# Changes to a minibinder against a Bacillaceae polyketide cyclase

The site on this Bacillaceae polyketide cyclase posed a problem of mixed chemistry. Its helices, strands and loops presented aromatic and aliphatic side chains alongside lysine, arginine and other polar groups. A binder had to cover nonpolar surface while leaving those polar groups paired or exposed to water.

Target sequence: MSQIFTETVTINAPLEEVWNYFINLEENAPNWMKGIQEMEKETTGEIHQGTNYLFHARGKRHSSTVTEFVPKAKVTLTSVQGNFQADYTYSFSSENTDYTKLTLNASCDARGMSRVFSPVIKMAIKKSDRDQVNLFKEAFLNRDQVRT

Starting design, a 63-residue minibinder: NIYKKLFKIPKRLMKEVIELDKKEKEAKEKGEEIDEEGGLGNFFWLYLAEIIEKSIEEVLAEN

A model of the two together, with the target as the first chain:
Amino acid sequence: MSQIFTETVTINAPLEEVWNYFINLEENAPNWMKGIQEMEKETTGEIHQGTNYLFHARGKRHSSTVTEFVPKAKVTLTSVQGNFQADYTYSFSSENTDYTKLTLNASCDARGMSRVFSPVIKMAIKKSDRDQVNLFKEAFLNRDQVRT
Amino acid sequence: NIYKKLFKIPKRLMKEVIELDKKEKEAKEKGEEIDEEGGLGNFFWLYLAEIIEKSIEEVLAEN
Repeated sequence: MSQIFTETVTINAPLEEVWNYFINLEENAPNWMKGIQEMEKETTGEIHQGTNYLFHARGKRHSSTVTEFVPKAKVTLTSVQGNFQADYTYSFSSENTDYTKLTLNASCDARGMSRVFSPVIKMAIKKSDRDQVNLFKEAFLNRDQVRT
Repeated sequence: NIYKKLFKIPKRLMKEVIELDKKEKEAKEKGEEIDEEGGLGNFFWLYLAEIIEKSIEEVLAEN
């Protein structure tokens, strides 16, 4: 996996509130993931390592899998398209009782002949996904106003 | 030849990413909203990866 970017934001709210908003991806992800529509957990029950989400972007259905899950600390969402894979690791920590630090680390890998195109994929991730943590902070802080 | 065709794909796709990024930034500067096709959107790489894989398949099928 090649590291692409790391972005951090501080949110003026307790860790548990921020965490609970994040893991409710079905309800909340469309509010902060730009251009993402309909986020559906494939199985019932609580989010866990191995949970699969289905979502729509640019008129197509995609899936993402929770490949790492540490309650109140870390979630990794992994998506695969052909010979490309990208991991988005969201890390949560408390700076004190009133502030939560959210860090997003994005990485990718490519196999076979597709590896020649890794620079294009890396550039796309850098330009299109660095804003996620700021969008999340905005949606979270305004959550009572943007609720469906 | 096959290598020439394959190397043109990254150049065209990089231009598209740059253009969409520019459109999104210009709209944000003006306070305008952009639909999903008018900007990059999160996870845009999924779209590019599909195009890349299809393009590789087409080039290999021709040779």

Every structure and binding outcome described here was computed rather than measured. The starting design met the target with two helices and the loop between them. Each mutant was made from, and compared with, the best design so far, termed the incumbent.

(1) Introducing F43G into the binder decreased its predicted affinity. Phe43, in the binder's loop, had packed against target Met33, Ile36 and Tyr88, with a backbone hydrogen bond to Asp129. Glycine lost that bond and only grazed the target. Removing the ring probably left nonpolar surface uncovered and loosened the loop. The starting design was retained.

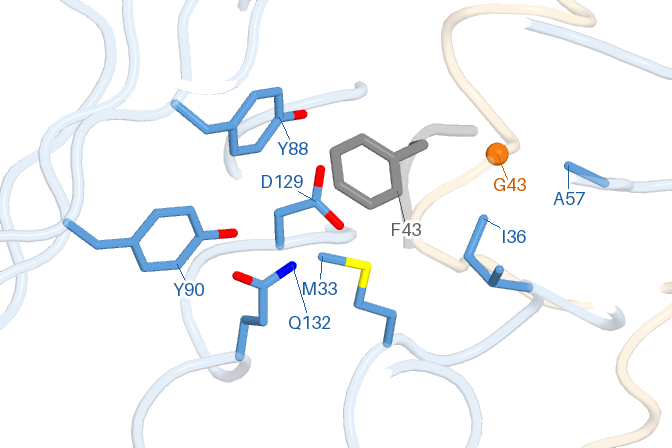
F43G beside target Met33, Ile36, Tyr88 and Asp129, with the old side chain gray, the new one orange and target residues blue. Throughout, dashed lines are the polar contacts of just the one model drawn; the description keeps to bonds found in a majority of the models.

(2) The M14W mutant's predicted affinity stayed about level with the incumbent's. Met14, in the first helix, had rested on target Val120 and Met123. Tryptophan kept both contacts and reached Pro119, while binder Leu6 and Trp45 lost touch with target Phe117 and Val80, respectively. The position appeared to accept extra bulk without net benefit, and the change was not kept.

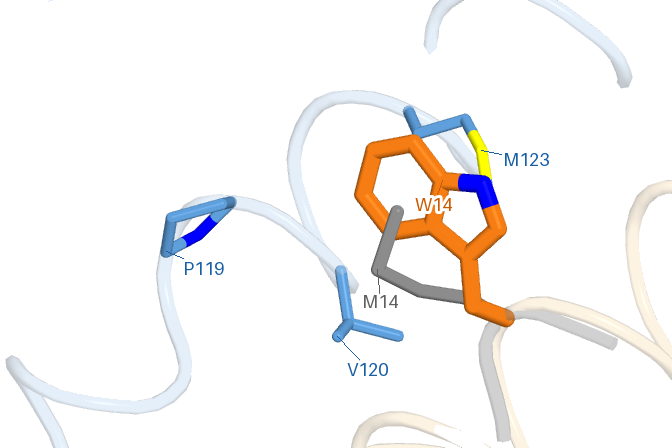
M14W with target Pro119, Val120 and Met123.

(3) N42S made no appreciable difference to predicted complex formation. In the loop, serine preserved asparagine's hydrogen bonds to the backbone of target Lys34 but gave up those to Ser128 and Asp131. Binder Trp45 also lost its hydrogen bond to target Tyr88. These bonds were either dispensable or offset by new packing from binder Phe43 and Leu48. The incumbent stood.

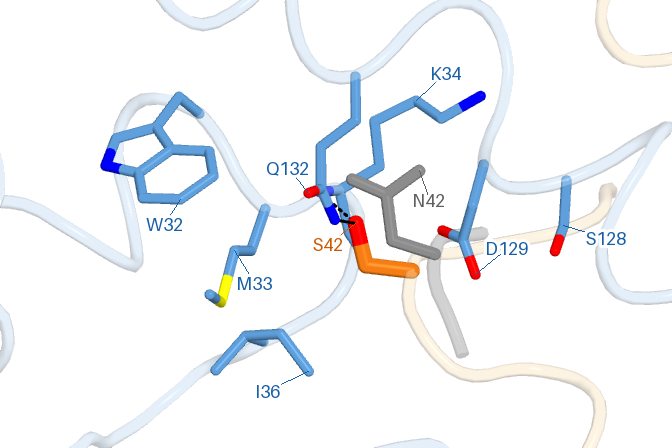
N42S with target Met33, Lys34, Ile36 and Ser128.

(4) Applied together to the incumbent, F44M, L46A and Y47D strongly disfavored predicted binding and were discarded. All lay at the start of the second helix. Phe44 and Tyr47 had leaned on target Arg58, and Leu46 on target Phe55 and His62. Met44 scarcely reached the arginine, and Ala46 met target Gln81 instead. Asp47 formed salt bridges with target Arg58 and Lys60, which apparently could not make up for the lost packing, although the three effects were not separable.

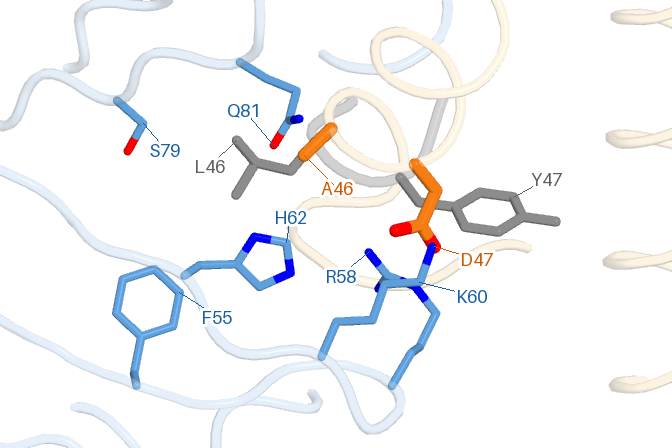
L46A and Y47D with target Phe55, Arg58, Lys60 and His62.

(5) Introducing L46V, Y47F and I52Q greatly decreased predicted affinity, and the incumbent remained. These second-helix changes shortened the side chain facing target Phe55 and His62, removed a hydroxyl from the ring on Arg58, and put an amide where isoleucine had met Phe84, Phe117 and Ile121. Burying that polar group was a plausible cost, but the mutant could not be placed reliably on the target, so no new contacts could test the idea.

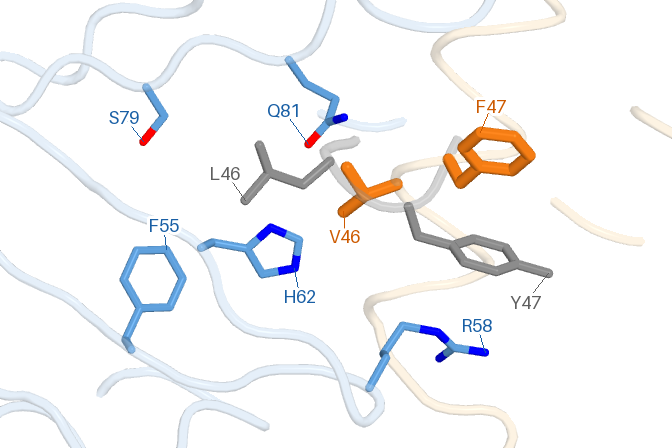
L46V and Y47F, overlaid on the earlier design's pose, with target Phe55, Arg58 and His62.

(6) The L46Y mutant's predicted affinity sank below the incumbent's. Tyrosine retained leucine's contacts with target Phe55 and His62 and added hydrogen bonds to Ser64, Ser79 and the Ser63 backbone. However, binder Trp45, Tyr47 and Glu50 lost packing against target Gln85, Arg58 and Gln81, respectively. The larger ring may have shifted its neighbors at a cost exceeding the value of its new bonds. Leu46 was kept.

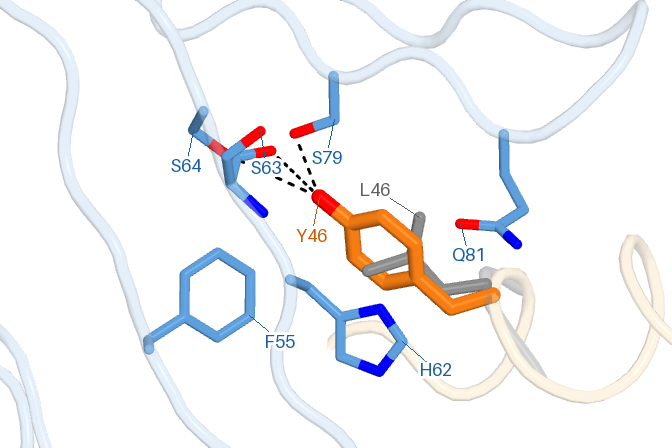
L46Y with target Phe55, His62, Ser63, Ser64 and Ser79.

(7) For W45P, the predicted consequence was a large loss in complex formation. Binder Trp45 had lain between target strand residues, including Gln81, Phe84 and Ala86, and the target's helical Ile121 and Ile125, while hydrogen-bonding to Tyr88. The mutant gave no dependable bound arrangement and was dropped. Proline lacks both the broad indole ring and a backbone NH, so lost packing and a disturbed second helix were both possible causes.

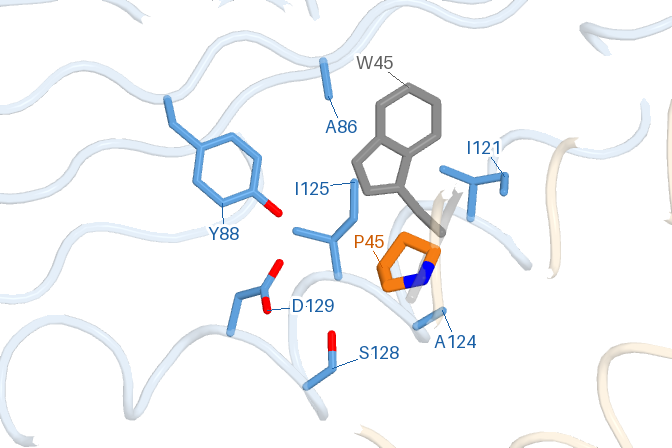
W45P with target Ala86, Tyr88, Ile121 and Ile125.

(8) Applied to the incumbent, M14F, N42S and F44Y favored predicted binding, and this mutant became the new incumbent. Phe14 added target Pro119 to methionine's contacts, Ser42 maintained the bonds to the target Lys34 backbone, and Tyr44 lay against target Arg58 as phenylalanine had. N42S alone had been neutral, and M14W had reached Pro119 without benefit. The contacts therefore did not explain the gain, and no single change could be credited.

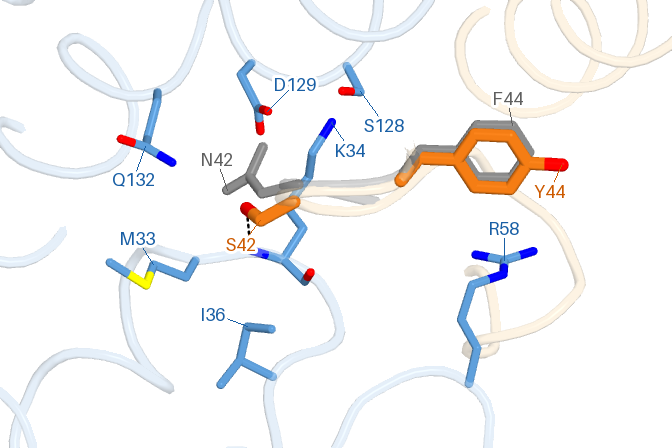
N42S and F44Y with target Met33, Lys34 and Arg58.

(9) Introducing D21P, L40F and L48T decreased predicted affinity, and none was carried forward. Proline removed the salt bridge between binder Asp21 and target Lys127 and may have distorted the first helix, since binder Phe14 and Ile18 both left target Met123. In the loop, Phe40 kept leucine's contact with target Lys127 but not those with Ser128 and Arg58. Thr48 sat more closely against target Ile121 and Ala124 than leucine had. Each change's share of the loss was unresolved.

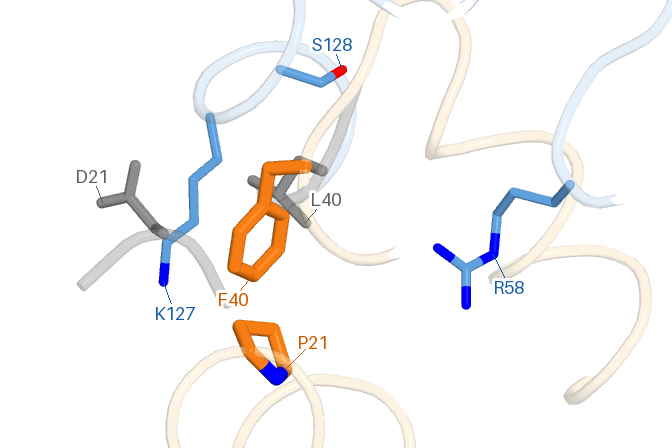
L40F and D21P with target Arg58, Lys127 and Ser128.

(10) When W45P was made in the current incumbent, predicted affinity fell far below it. This time a bound structure was obtained. Proline touched target Ala124, Ile125 and Ser128 but none of tryptophan's strand partners, and neighboring binder Phe43 lost target Tyr88 and Asp129. The tryptophan, which was retained, seemed both to span the site and to help position the loop.

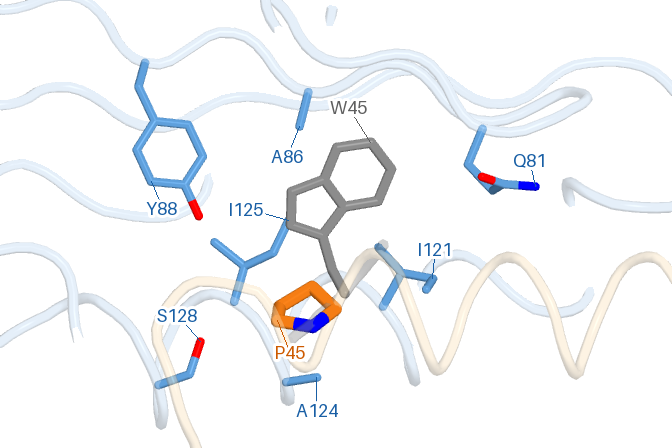
W45P with target Gln81, Ala86, Ala124, Ile125 and Ser128.

(11) For F14P, V17A and L40I, the computed consequence was poorer complex formation. Pro14 made no stable contact where phenylalanine had covered target Pro119, Val120 and Met123. Ala17 only brushed target Met123, and Ile40 lost leucine's packing on target Lys127 and Ser128. Reduced nonpolar contact, perhaps compounded by proline within a helix, was the likely collective cause. The incumbent was unchanged.

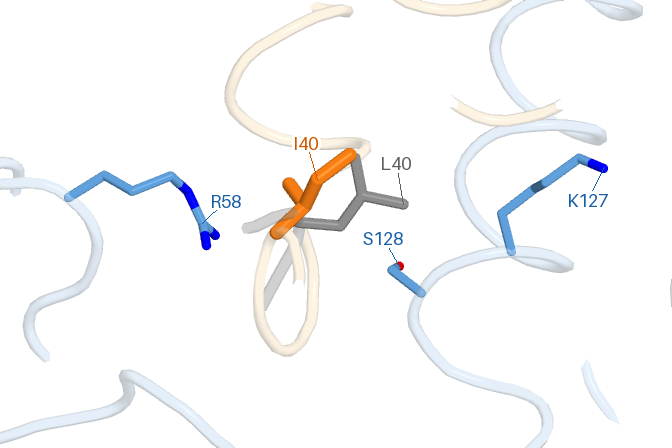
L40I with target Arg58, Lys127 and Ser128.

(12) Applied together, D21Q, E36I and F43E disfavored modelled binding and were not adopted. Gln21 gave up the salt bridge to target Lys127. Ile36, in the binder's loop, met target Gly35 but lost glutamate's hydrogen bonds to Gln37, Arg58 and Gly59. Glu43 lay against target Ala57 and Arg58, leaving phenylalanine's partners Met33, Phe55 and Tyr88. Each replacement arguably mismatched its surroundings, though none was tested alone.

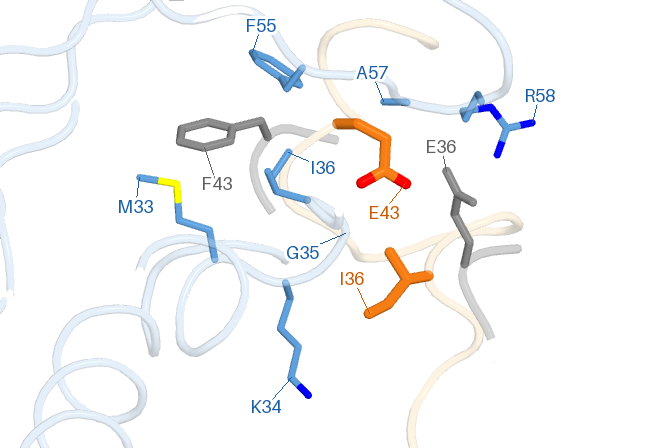
F43E and E36I with target Met33, Gly35, Phe55 and Arg58.

(13) Introducing F43G, A49G and E53D lowered predicted affinity, leaving the incumbent in place. Gly43 again vacated the target patch around Met33 and Tyr88. In the second helix, Gly49 only skimmed alanine's target partners Gln81 and Phe84. The shorter Asp53 kept hydrogen bonds to target Ser114 and the Asn83 backbone but lost packing on Gly82 and Phe84. F43G had been unfavorable alone, so the other changes were not shown to be harmful themselves.

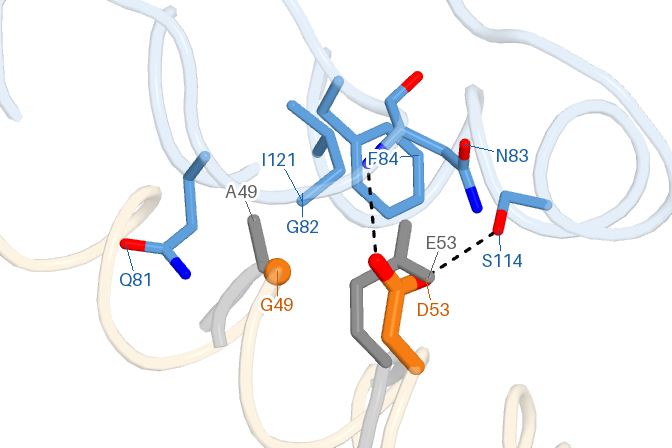
E53D and A49G with target Gln81, Asn83, Phe84 and Ser114.

(14) The I9T mutant's predicted affinity remained about level with the incumbent's, and the change was not kept. Threonine touched target Phe117 from the first helix as isoleucine had, and binder Leu13 joined it there. A smaller, more polar branched side chain apparently sufficed for this contact.

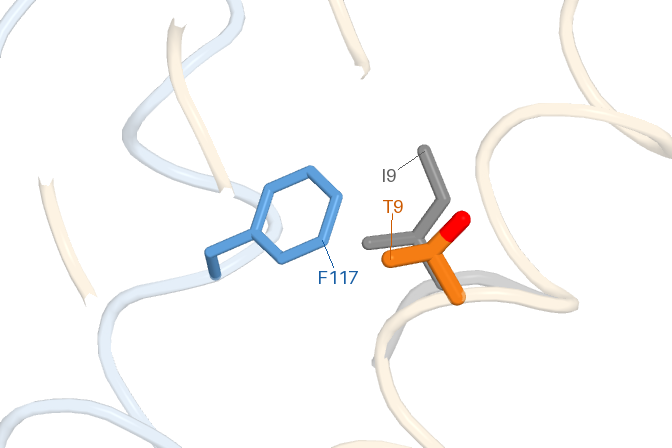
I9T with target Phe117.

(15) For I52Y, the predicted consequence was a gain in complex formation, and the mutant became the incumbent. Tyrosine kept isoleucine's contacts with target Phe84 and Phe117 but not Ile121. Binder Leu13 gained contact with target Phe117 as binder Ile9 and Ile56 lost it, and binder Ile18 and Trp45 picked up target Lys127 and Val80, respectively. An aromatic ring may have suited the two phenylalanines better, although the surrounding rearrangement could also have contributed.

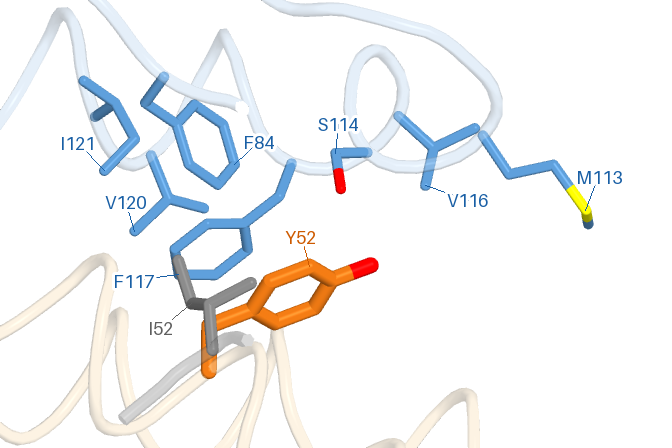
I52Y with target Phe84, Phe117 and Ile121.

(16) Applied to this incumbent, W45P strongly disfavored predicted binding and was rejected. Proline reached only target Ala124 and Ile125, abandoning the strand surface that tryptophan had covered, and binder Phe43 again lost target Tyr88. Tyr52 evidently could not compensate for the missing indole.

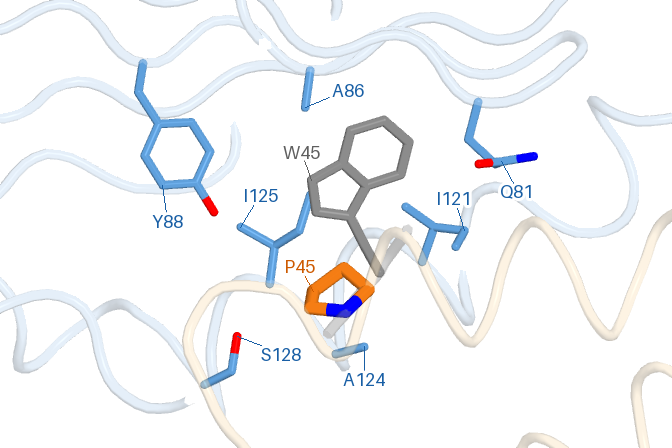
W45P with target Gln81, Tyr88, Ala124 and Ile125.

The best design overall was mutant 15, which carried M14F, N42S, F44Y and I52Y. Its predicted binding was far better than that of the starting design, and its interface was modelled with confidence.

Final sequence: NIYKKLFKIPKRLFKEVIELDKKEKEAKEKGEEIDEEGGLGSFYWLYLAEIYEKSIEEVLAEN

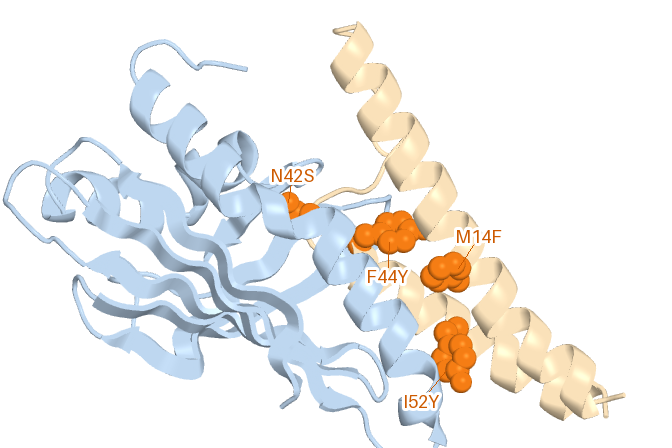
The final complex, with the target pale blue, the binder pale orange and side chains differing from the start shown as orange spheres.

Taken together, the predictions favored an aromatic and nonpolar core in the binder's loop and second helix. The clearest requirement was Trp45, bridging the target's strand and helix surfaces, although only proline was tried in its place. The predictions also favored Phe43 against target Met33, Phe55 and Tyr88, leucine over tyrosine at binder position 46, and tyrosine over isoleucine at position 52, beside target Phe84 and Phe117.

Evidence from combined changes was less direct. It supported aromatic rings at binder positions 44 and 47 against target Arg58, and nonpolar side chains at positions 14 and 17 near target Met123. It also supported binder Asp21 and Glu36 as polar partners for target Lys127 and Gln37. Binder positions 9, 14 and 42 tolerated threonine, tryptophan and serine, respectively. The predictions disfavored designs that put proline in the contacting helices, stripped side chains from the core, or traded established packing for additional hydrogen bonds or salt bridges.